A binder for this site has to cover scattered hydrophobic side chains while also satisfying exposed backbone and the charged groups between them. The target was the Bacillaceae protein annotated as "Protein required for attachment to host cells", possibly a single domain of it. The site spanned its N-terminal tail, the helix and loop that follow, and a separate loop leading into a strand.

Target sequence: MSFKKTLSVLENLYLQKPDKLLTVYLNTDRSDPDQQGGEWKIALKNGFNRLEEYLESTPEEKERLQAIRPKVENYVHSLERELPRSFIIFASADSGIWETFELQVPVETNFYWEENPHLDQLKSLHEEYPYTGLVLLQQNQIKILTSAFGEIQSSEFMEFDLETDDWRKHEGPHHSDASMGSGGGKANQQEEFESRLKANQQRWWKSLGSILDKKAADEKWERIVLVGDKEEAAVLEENMNKEVHETIGKNLLNENEHKVVEKLLA

Starting minibinder, 76 residues: SDGEKIPADLSKFPNWLKPVSDGDDEDDENTVIRYGVDKDTGKPYRIVISDDEDEPKAYEVSQERYDEVRAEVRAR

Structure prediction before any mutation:
Amino acid sequence: MSFKKTLSVLENLYLQKPDKLLTVYLNTDRSDPDQQGGEWKIALKNGFNRLEEYLESTPEEKERLQAIRPKVENYVHSLERELPRSFIIFASADSGIWETFELQVPVETNFYWEENPHLDQLKSLHEEYPYTGLVLLQQNQIKILTSAFGEIQSSEFMEFDLETDDWRKHEGPHHSDASMGSGGGKANQQEEFESRLKANQQRWWKSLGSILDKKAADEKWERIVLVGDKEEAAVLEENMNKEVHETIGKNLLNENEHKVVEKLLA
Amino acid sequence: SDGEKIPADLSKFPNWLKPVSDGDDEDDENTVIRYGVDKDTGKPYRIVISDDEDEPKAYEVSQERYDEVRAEVRAR
């Protein structure tokens, strides 16, 4: 389900006593000097201990928090070997609420026990790291990334196929050096691609524009960034119905995807 | 529609249940199920929230069905 619908469900939640909602923001970023000794384990334990202490005078609420605690602790510990940079967790006992986010961006560790969720950090992070389509274009090759919350949600590589005169998905290893396999014919293959591109450029851009419009809808993009030759990106943009928010005149197609996202969206 | 499904205003259901995800209540990629009580009428509803539709849909369920769902949630 889309993030906007998930947020809408959370925004309308207002639990009736003695059922209340636990909101946990937990910093688990191992690059943080304060996290090198597993300090997130201590913070998780202390966060619950402080809430339970606060709830001594409301035993029905304390009982519900204590029913939730092992579920949260077990969940976080189950990911210790592949720890994200942060967790956001919404949980309730009587209502069975369980909504979790594993993020690659920092949060400030805080625990809340209220009738409704504490959404300030989650909303702020969404504003800072919206669902973004990042389109890397170089010659006959395109890479399409979906990014949100500092993480790559999906990645797709396509290459224009001269034999079929259309874009093809690549699902396995692909070497773009087709010219190396054709000894004395290398120059002819490269020239043929460039000539067909020029002759069919309108159809090619229109086809790619349709593919990107569909991808934007399917991946729920809130922002679109084109990366490549600025003149080519402008032509592609003219063939898209979805709004392009930024064009970056760099060749990053062959760079590590994580580095590209950090460089451009962080 | 299933004839008895009506548009739902989520603000009418401030205190709802997340059912155990199995059978007819199994979540999928675009759809989630909730059970809530209309704060004005006290009647229980099954609420369907979908990416494919602009607004949630709900249909009334028996008190017996709502109580069954609540018991399953609490046994977890």
């Amino acid at each position: 389900m889309s993030f906007k619908k998930t947020l809408s469900v959370l925004e309308n939640l207002y639990l009736q006593k003695p059922d209340k909602l636990l909101t946990v923001y937990l910093n688990t970023d191992r690059s943080d000097p304060d996290q090198q000794g597993g300090e997130w384990k201590i913070a998780l334990k202390n966060g619950f201990n402080r809430l339970e202490e606060y709830l001594e005078s409301t035993p029905e609420e304390k009982e519900r928090l204590q029913a939730i605690r092992p579920k949260v602790e077990n969940y976080v510990h189950s990911l210790e070997r592949e720890l994200p940079r942060s967790f956001i967790i919404f949980a309730s006992a009587d209502s069975g609420i369980w909504e979790t986010f594993e993020l690659q961006v920092p949060v400030e560790t805080n625990f809340y026990w209220e009738e409704n969720p504490h959404l300030d950090q989650l909303k702020s992070l969404h504003e800072e790291y919206p669902y973004t389509g990042l389109v890397l274009l170089q010659q006959n090759q395109i890479k399409i990334l979906t990014s949100a919350f500092g993480e790559i949600q999906s990645s797709e590589f396509m290459e224009f196929d001269l034999e079929t005169d259309d874009w093809r998905k690549h699902e396995g290893p692909h070497h773009s050096d087709a010219s190396m396999g054709s000894g004395g014919g290398k120059a002819n293959q490269q020239e043929e691609f460039e000539s067909r591109l020029k002759a069919n450029q309108q159809r090619w851009w229109k086809s790619l524009g349709s593919i990107l419009d569909k991808k934007a809808a399917d991946e729920k993009w809130e922002r679109i960034v084109l990366v490549g030759d600025k003149e080519e990106a402008a032509v592609l943009e003219e063939n898209m119905n979805k709004e392009v928010h930024e064009t970056i005149g760099k060749n990053l197609l062959n760079e590590n995807e994580h580095k590209v996202v950090e460089k451009l969206l962080a | 529609s299933d004839g008895e499904k009506i548009p739902a205003d989520l603000s009418k259901f401030p205190n709802w249940l997340k059912p155990v995800s199995d059978g007819d209540d199994e979540d999928d990629e675009n759809t989630v199920i909730r059970y809530g009580v209309d704060k004005d009428t006290g009647k229980p509803y099954r609420i369907v929230i979908s990416d494919d539709e602009d607004e949630p849909k709900a249909y009334e369920v028996s008190q017996e069905r709502y109580d069954e769902v609540r018991a399953e949630v609490r046994a977890r």

All structures and binding outcomes described here were computed, and none was measured.

The first design, N30I, was predicted to be very harmful. The binder's loop residue Asn30 had only grazed target Met1, yet with isoleucine the complex could not be modelled reliably. So light a contact did not explain so large a loss.

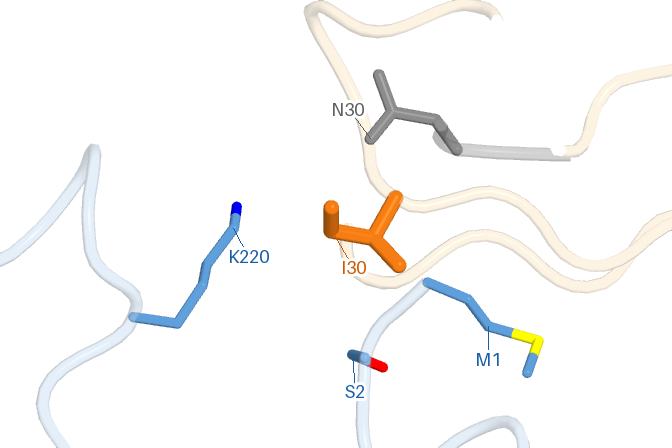
N30I, with the old side chain in gray, the new one in orange, and target Met1, Ser2 and Lys220 in blue. These views use one predicted model apiece and draw its polar contacts as dashes; only those that persist from model to model count as bonds in the text.

L17Y+V73L also came out as very harmful in the prediction. Binder Leu17, in a loop, and Val73, in the helix, had both rested against target Ser95, and the variant had no dependable placement. Larger side chains may have crowded that loop, though neither mutation could be blamed alone.

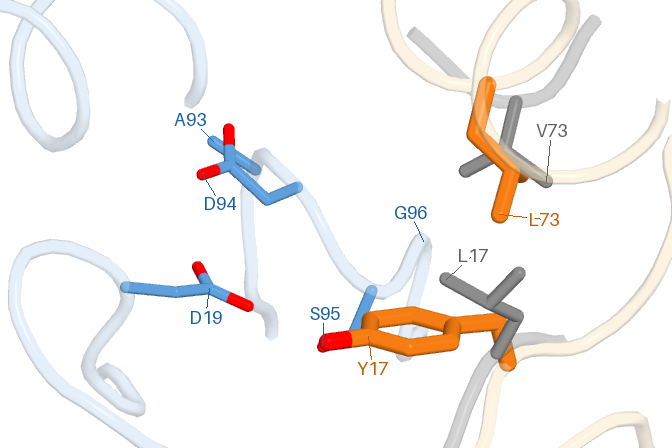
L17Y+V73L overlaid on the earlier pose, near target Ala93, Asp94, Ser95 and Gly96.

For L10N+D51Y, two loop mutations, the predicted effect was harmful. Binder Leu10 had covered target Val9 and Asn12, while Asp51 lay against target Met1 and hydrogen-bonded to Ser2. No clear binding mode emerged, and the loss of either the hydrophobic cover or the carboxylate could have been responsible.

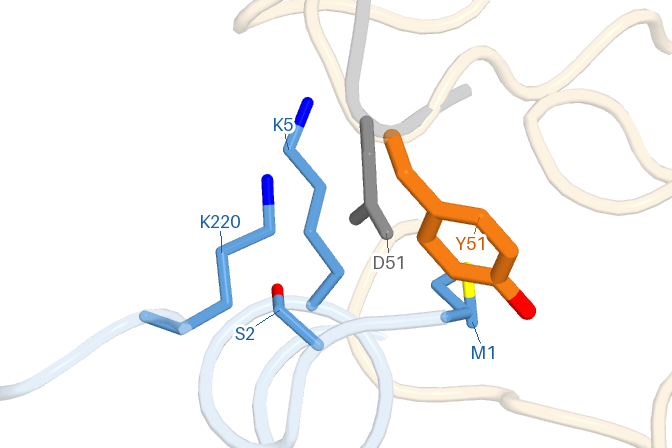
D51Y overlaid on the earlier pose, with target Met1, Ser2, Lys5 and Lys220.

K18I was predicted to be harmful. From its loop, binder Lys18 had hydrogen-bonded to the backbone of target Ser95 and Trp98. The variant's placement was uncertain, but a beta-branched hydrocarbon may have been a poor substitute for flexible, charged lysine.

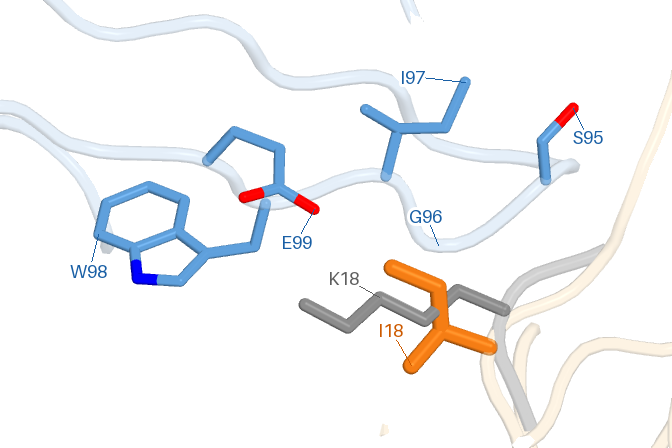
K18I beside target residues Ser95 through Glu99.

With L17E, the prediction was of a very harmful change. A carboxylate replaced the leucine lying against target Ser95, and the binder no longer docked convincingly. Burying a negative charge near target Asp94 was a plausible cause, and the earlier tyrosine design was also compatible with a preference for leucine.

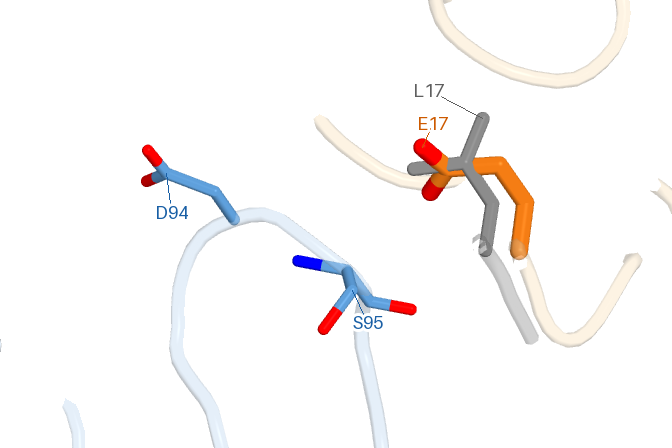
L17E next to target Asp94 and Ser95.

K18G+V73L was modelled as harmful. Binder Gly18 kept the backbone hydrogen bond to target Ser95 and exchanged the bond to Trp98 for one to Ile97. Leu73 met target Gly96 instead of Ser95, and binder Arg34 reached target Val9. Backbone pairing was apparently not enough, although the two mutations' effects could not be separated.

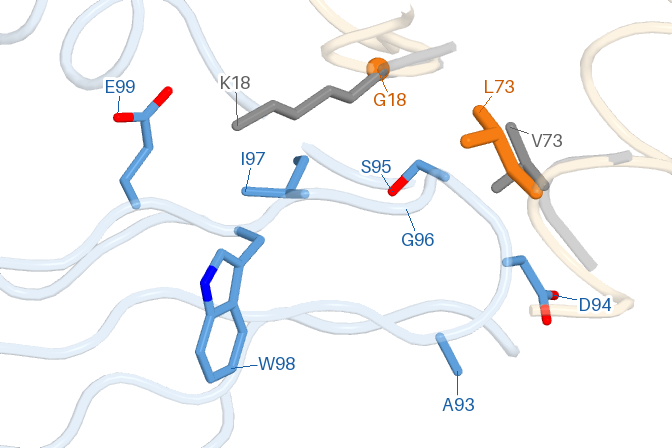
K18G+V73L along target residues Ala93 through Glu99.

W16Q+V73Y was predicted to be harmless but no better, so the starting sequence remained the current lead. The binder's loop residue Trp16 had spanned target Val9, Asn12 and Leu13, whereas glutamine reached only Leu13. Tyr73 lay against target Gly96 rather than Ser95. Elsewhere, target Lys220 gained a hydrogen bond with binder Asn30 and a salt bridge with Asp51, perhaps offsetting the lost surface.

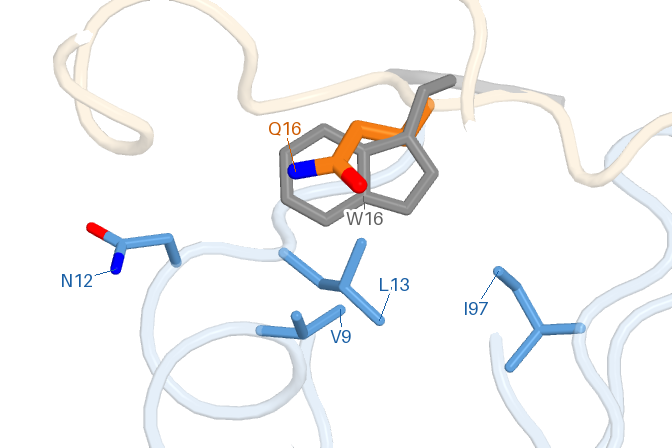
W16Q with target Val9, Asn12, Leu13 and Ile97.

R34Y+R70Y was predicted to be helpful and became the current lead. On the binder's second strand, Arg34 had formed a salt bridge with target Glu99. Tyrosine hydrogen-bonded to that glutamate and also leaned on target Val9, suggesting that a ring with a hydroxyl suited this mixed surface. In the helix, Tyr70 brushed target Asp94, where arginine had made no lasting contact. Binder Lys18 gained target Gly96 but lost its bond to Trp98, Leu10 left target Val9, and Asp51 paired with target Lys220. Neither tyrosine was tested alone.

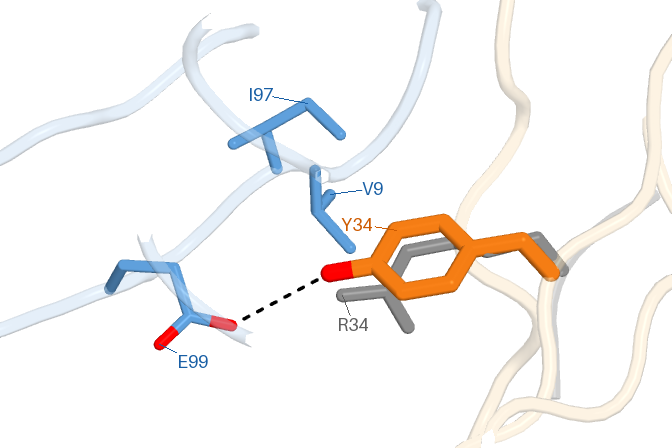
R34Y among target Val9, Ile97 and Glu99.

On this new background, E29N was harmful according to the prediction. Both residues made the same backbone hydrogen bond from the binder's loop to target Met1, so the contacts left the decline unexplained.

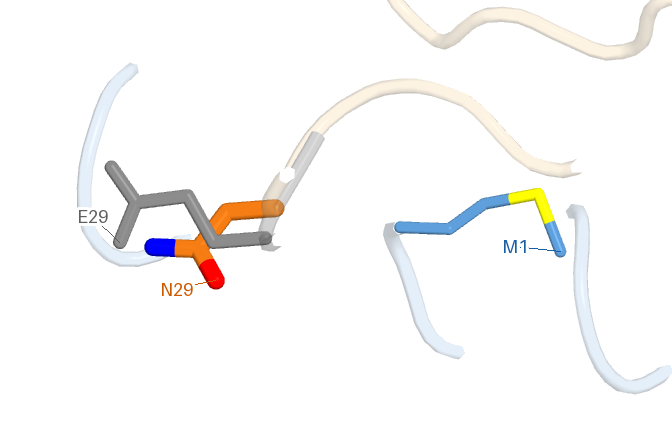
E29N beside target Met1.

The next design, P7V+V73I, was modelled as helpful, and both mutations were carried forward. Position 7, on the binder's first strand, had no persistent target contact before or after. Ile73 sat against target Ser95 as valine had. Its extra carbon may have improved the fit, but an effect of Val7 on the binder's fold was also possible.

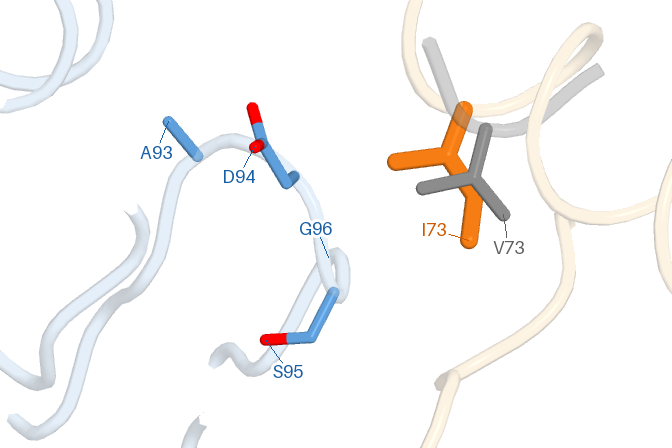
V73I against target residues Ala93 through Gly96.

I73T was predicted to be harmful. Threonine still touched target Ser95, but binder Tyr70 lost target Asp94. New contacts from binder Leu10 to target Ser8 and from binder Arg76 to the backbone of target Gly96 did not compensate. Since both side chains are beta-branched, isoleucine's size or hydrophobicity probably mattered.

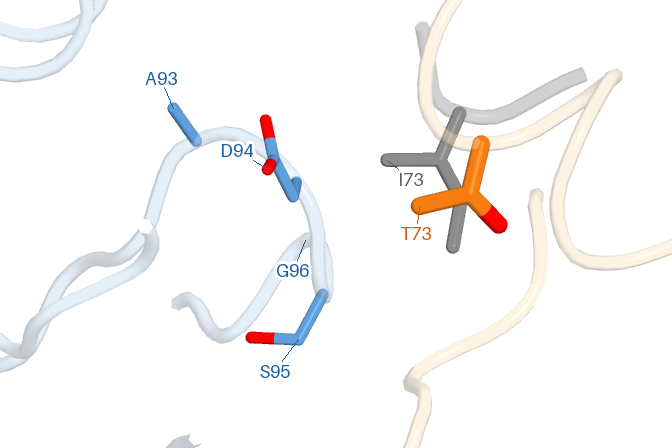
I73T with target Ala93, Asp94, Ser95 and Gly96.

E29T+E53H had a harmless predicted effect, with no gain, and was not kept. Both loop positions held their hydrogen bonds, to target Met1 and Lys5 respectively, as might be expected of bonds made by the binder's backbone. Binder Asn15 gained contacts along target Tyr14 to Gln16, while Tyr34 lost its bond to target Glu99 and Ile49 parted from target Lys5.

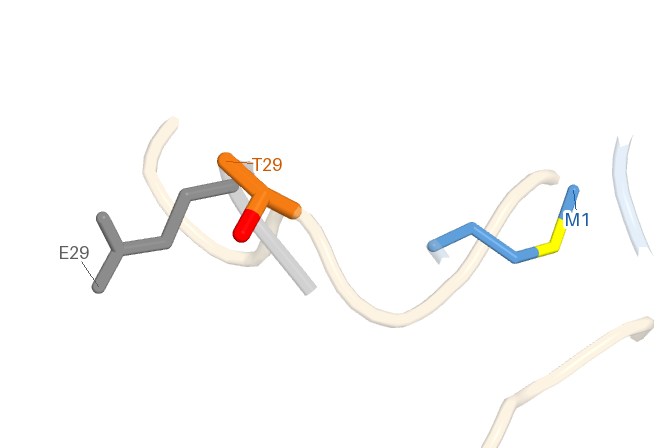
E29T next to target Met1.

P14M was predicted to be helpful and joined the current lead. The loop proline had by then only skimmed target Tyr14, whereas methionine settled against it, as a flexible, sulfur-containing chain can against an aromatic ring. Binder Asn15 and Trp16 gained hydrogen bonds to the backbone of target Tyr14 and Asn12 respectively, perhaps because removing proline freed the loop. Binder Leu10 also reached target Ser8, though Arg74 lost its packing against target Asp94.

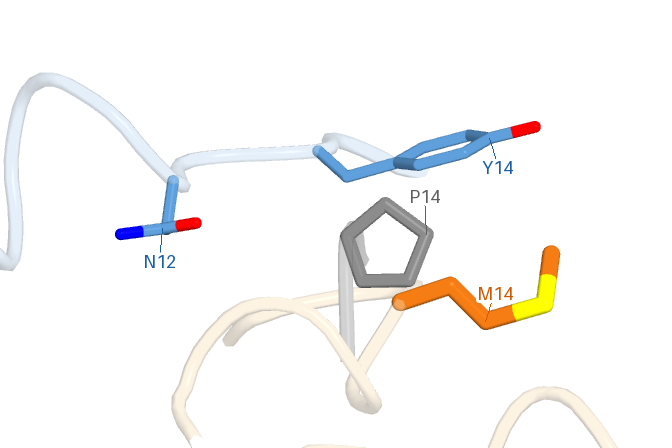
P14M with target Asn12 and Tyr14.

For K18L, the computed outcome was harmful. Leucine retained the backbone bond to target Ser95 and the contacts with Gly96 and Ile97, but binder Tyr34 lost its bond to target Glu99. The local contacts offered no explanation, although every design lacking Lys18 had declined, hinting that its charge or length mattered.

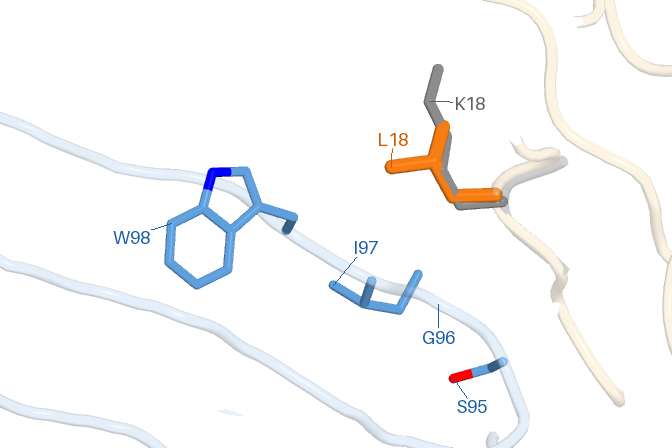
K18L alongside target residues Ser95 through Trp98.

The best design overall was P7V+P14M+R34Y+R70Y+V73I, predicted to be far better than the start and with a confidently modelled interface.

Final sequence: SDGEKIVADLSKFMNWLKPVSDGDDEDDENTVIYYGVDKDTGKPYRIVISDDEDEPKAYEVSQERYDEVYAEIRAR

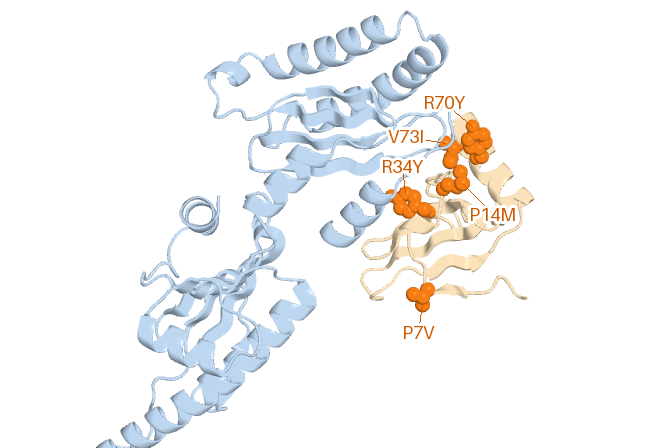
The final complex, with the target in pale blue, the binder in pale orange and the mutated side chains as orange spheres.

Around the target's first helix and the loop after it, the predictions favored methionine at binder position 14 against target Tyr14. Binder Leu10 and Trp16 lay alongside, though the tryptophan was replaceable in one paired design. They also favored a tyrosine at 34 bridging target Val9 and Glu99, tested only together with Tyr70. At the target's Ser95 loop, the preferred binder residues were leucine at 17, lysine at 18 and hydrophobic isoleucine at 73, with Arg74 pairing with target Asp94. The target's N-terminal stretch was held by binder Val32, Ile49 and Asp51, and by the backbone at 29, 50 and 53. The predictions argued against a negative charge at 17, a hydrocarbon replacement for Lys18, threonine at 73, asparagine at 29 and isoleucine at 30.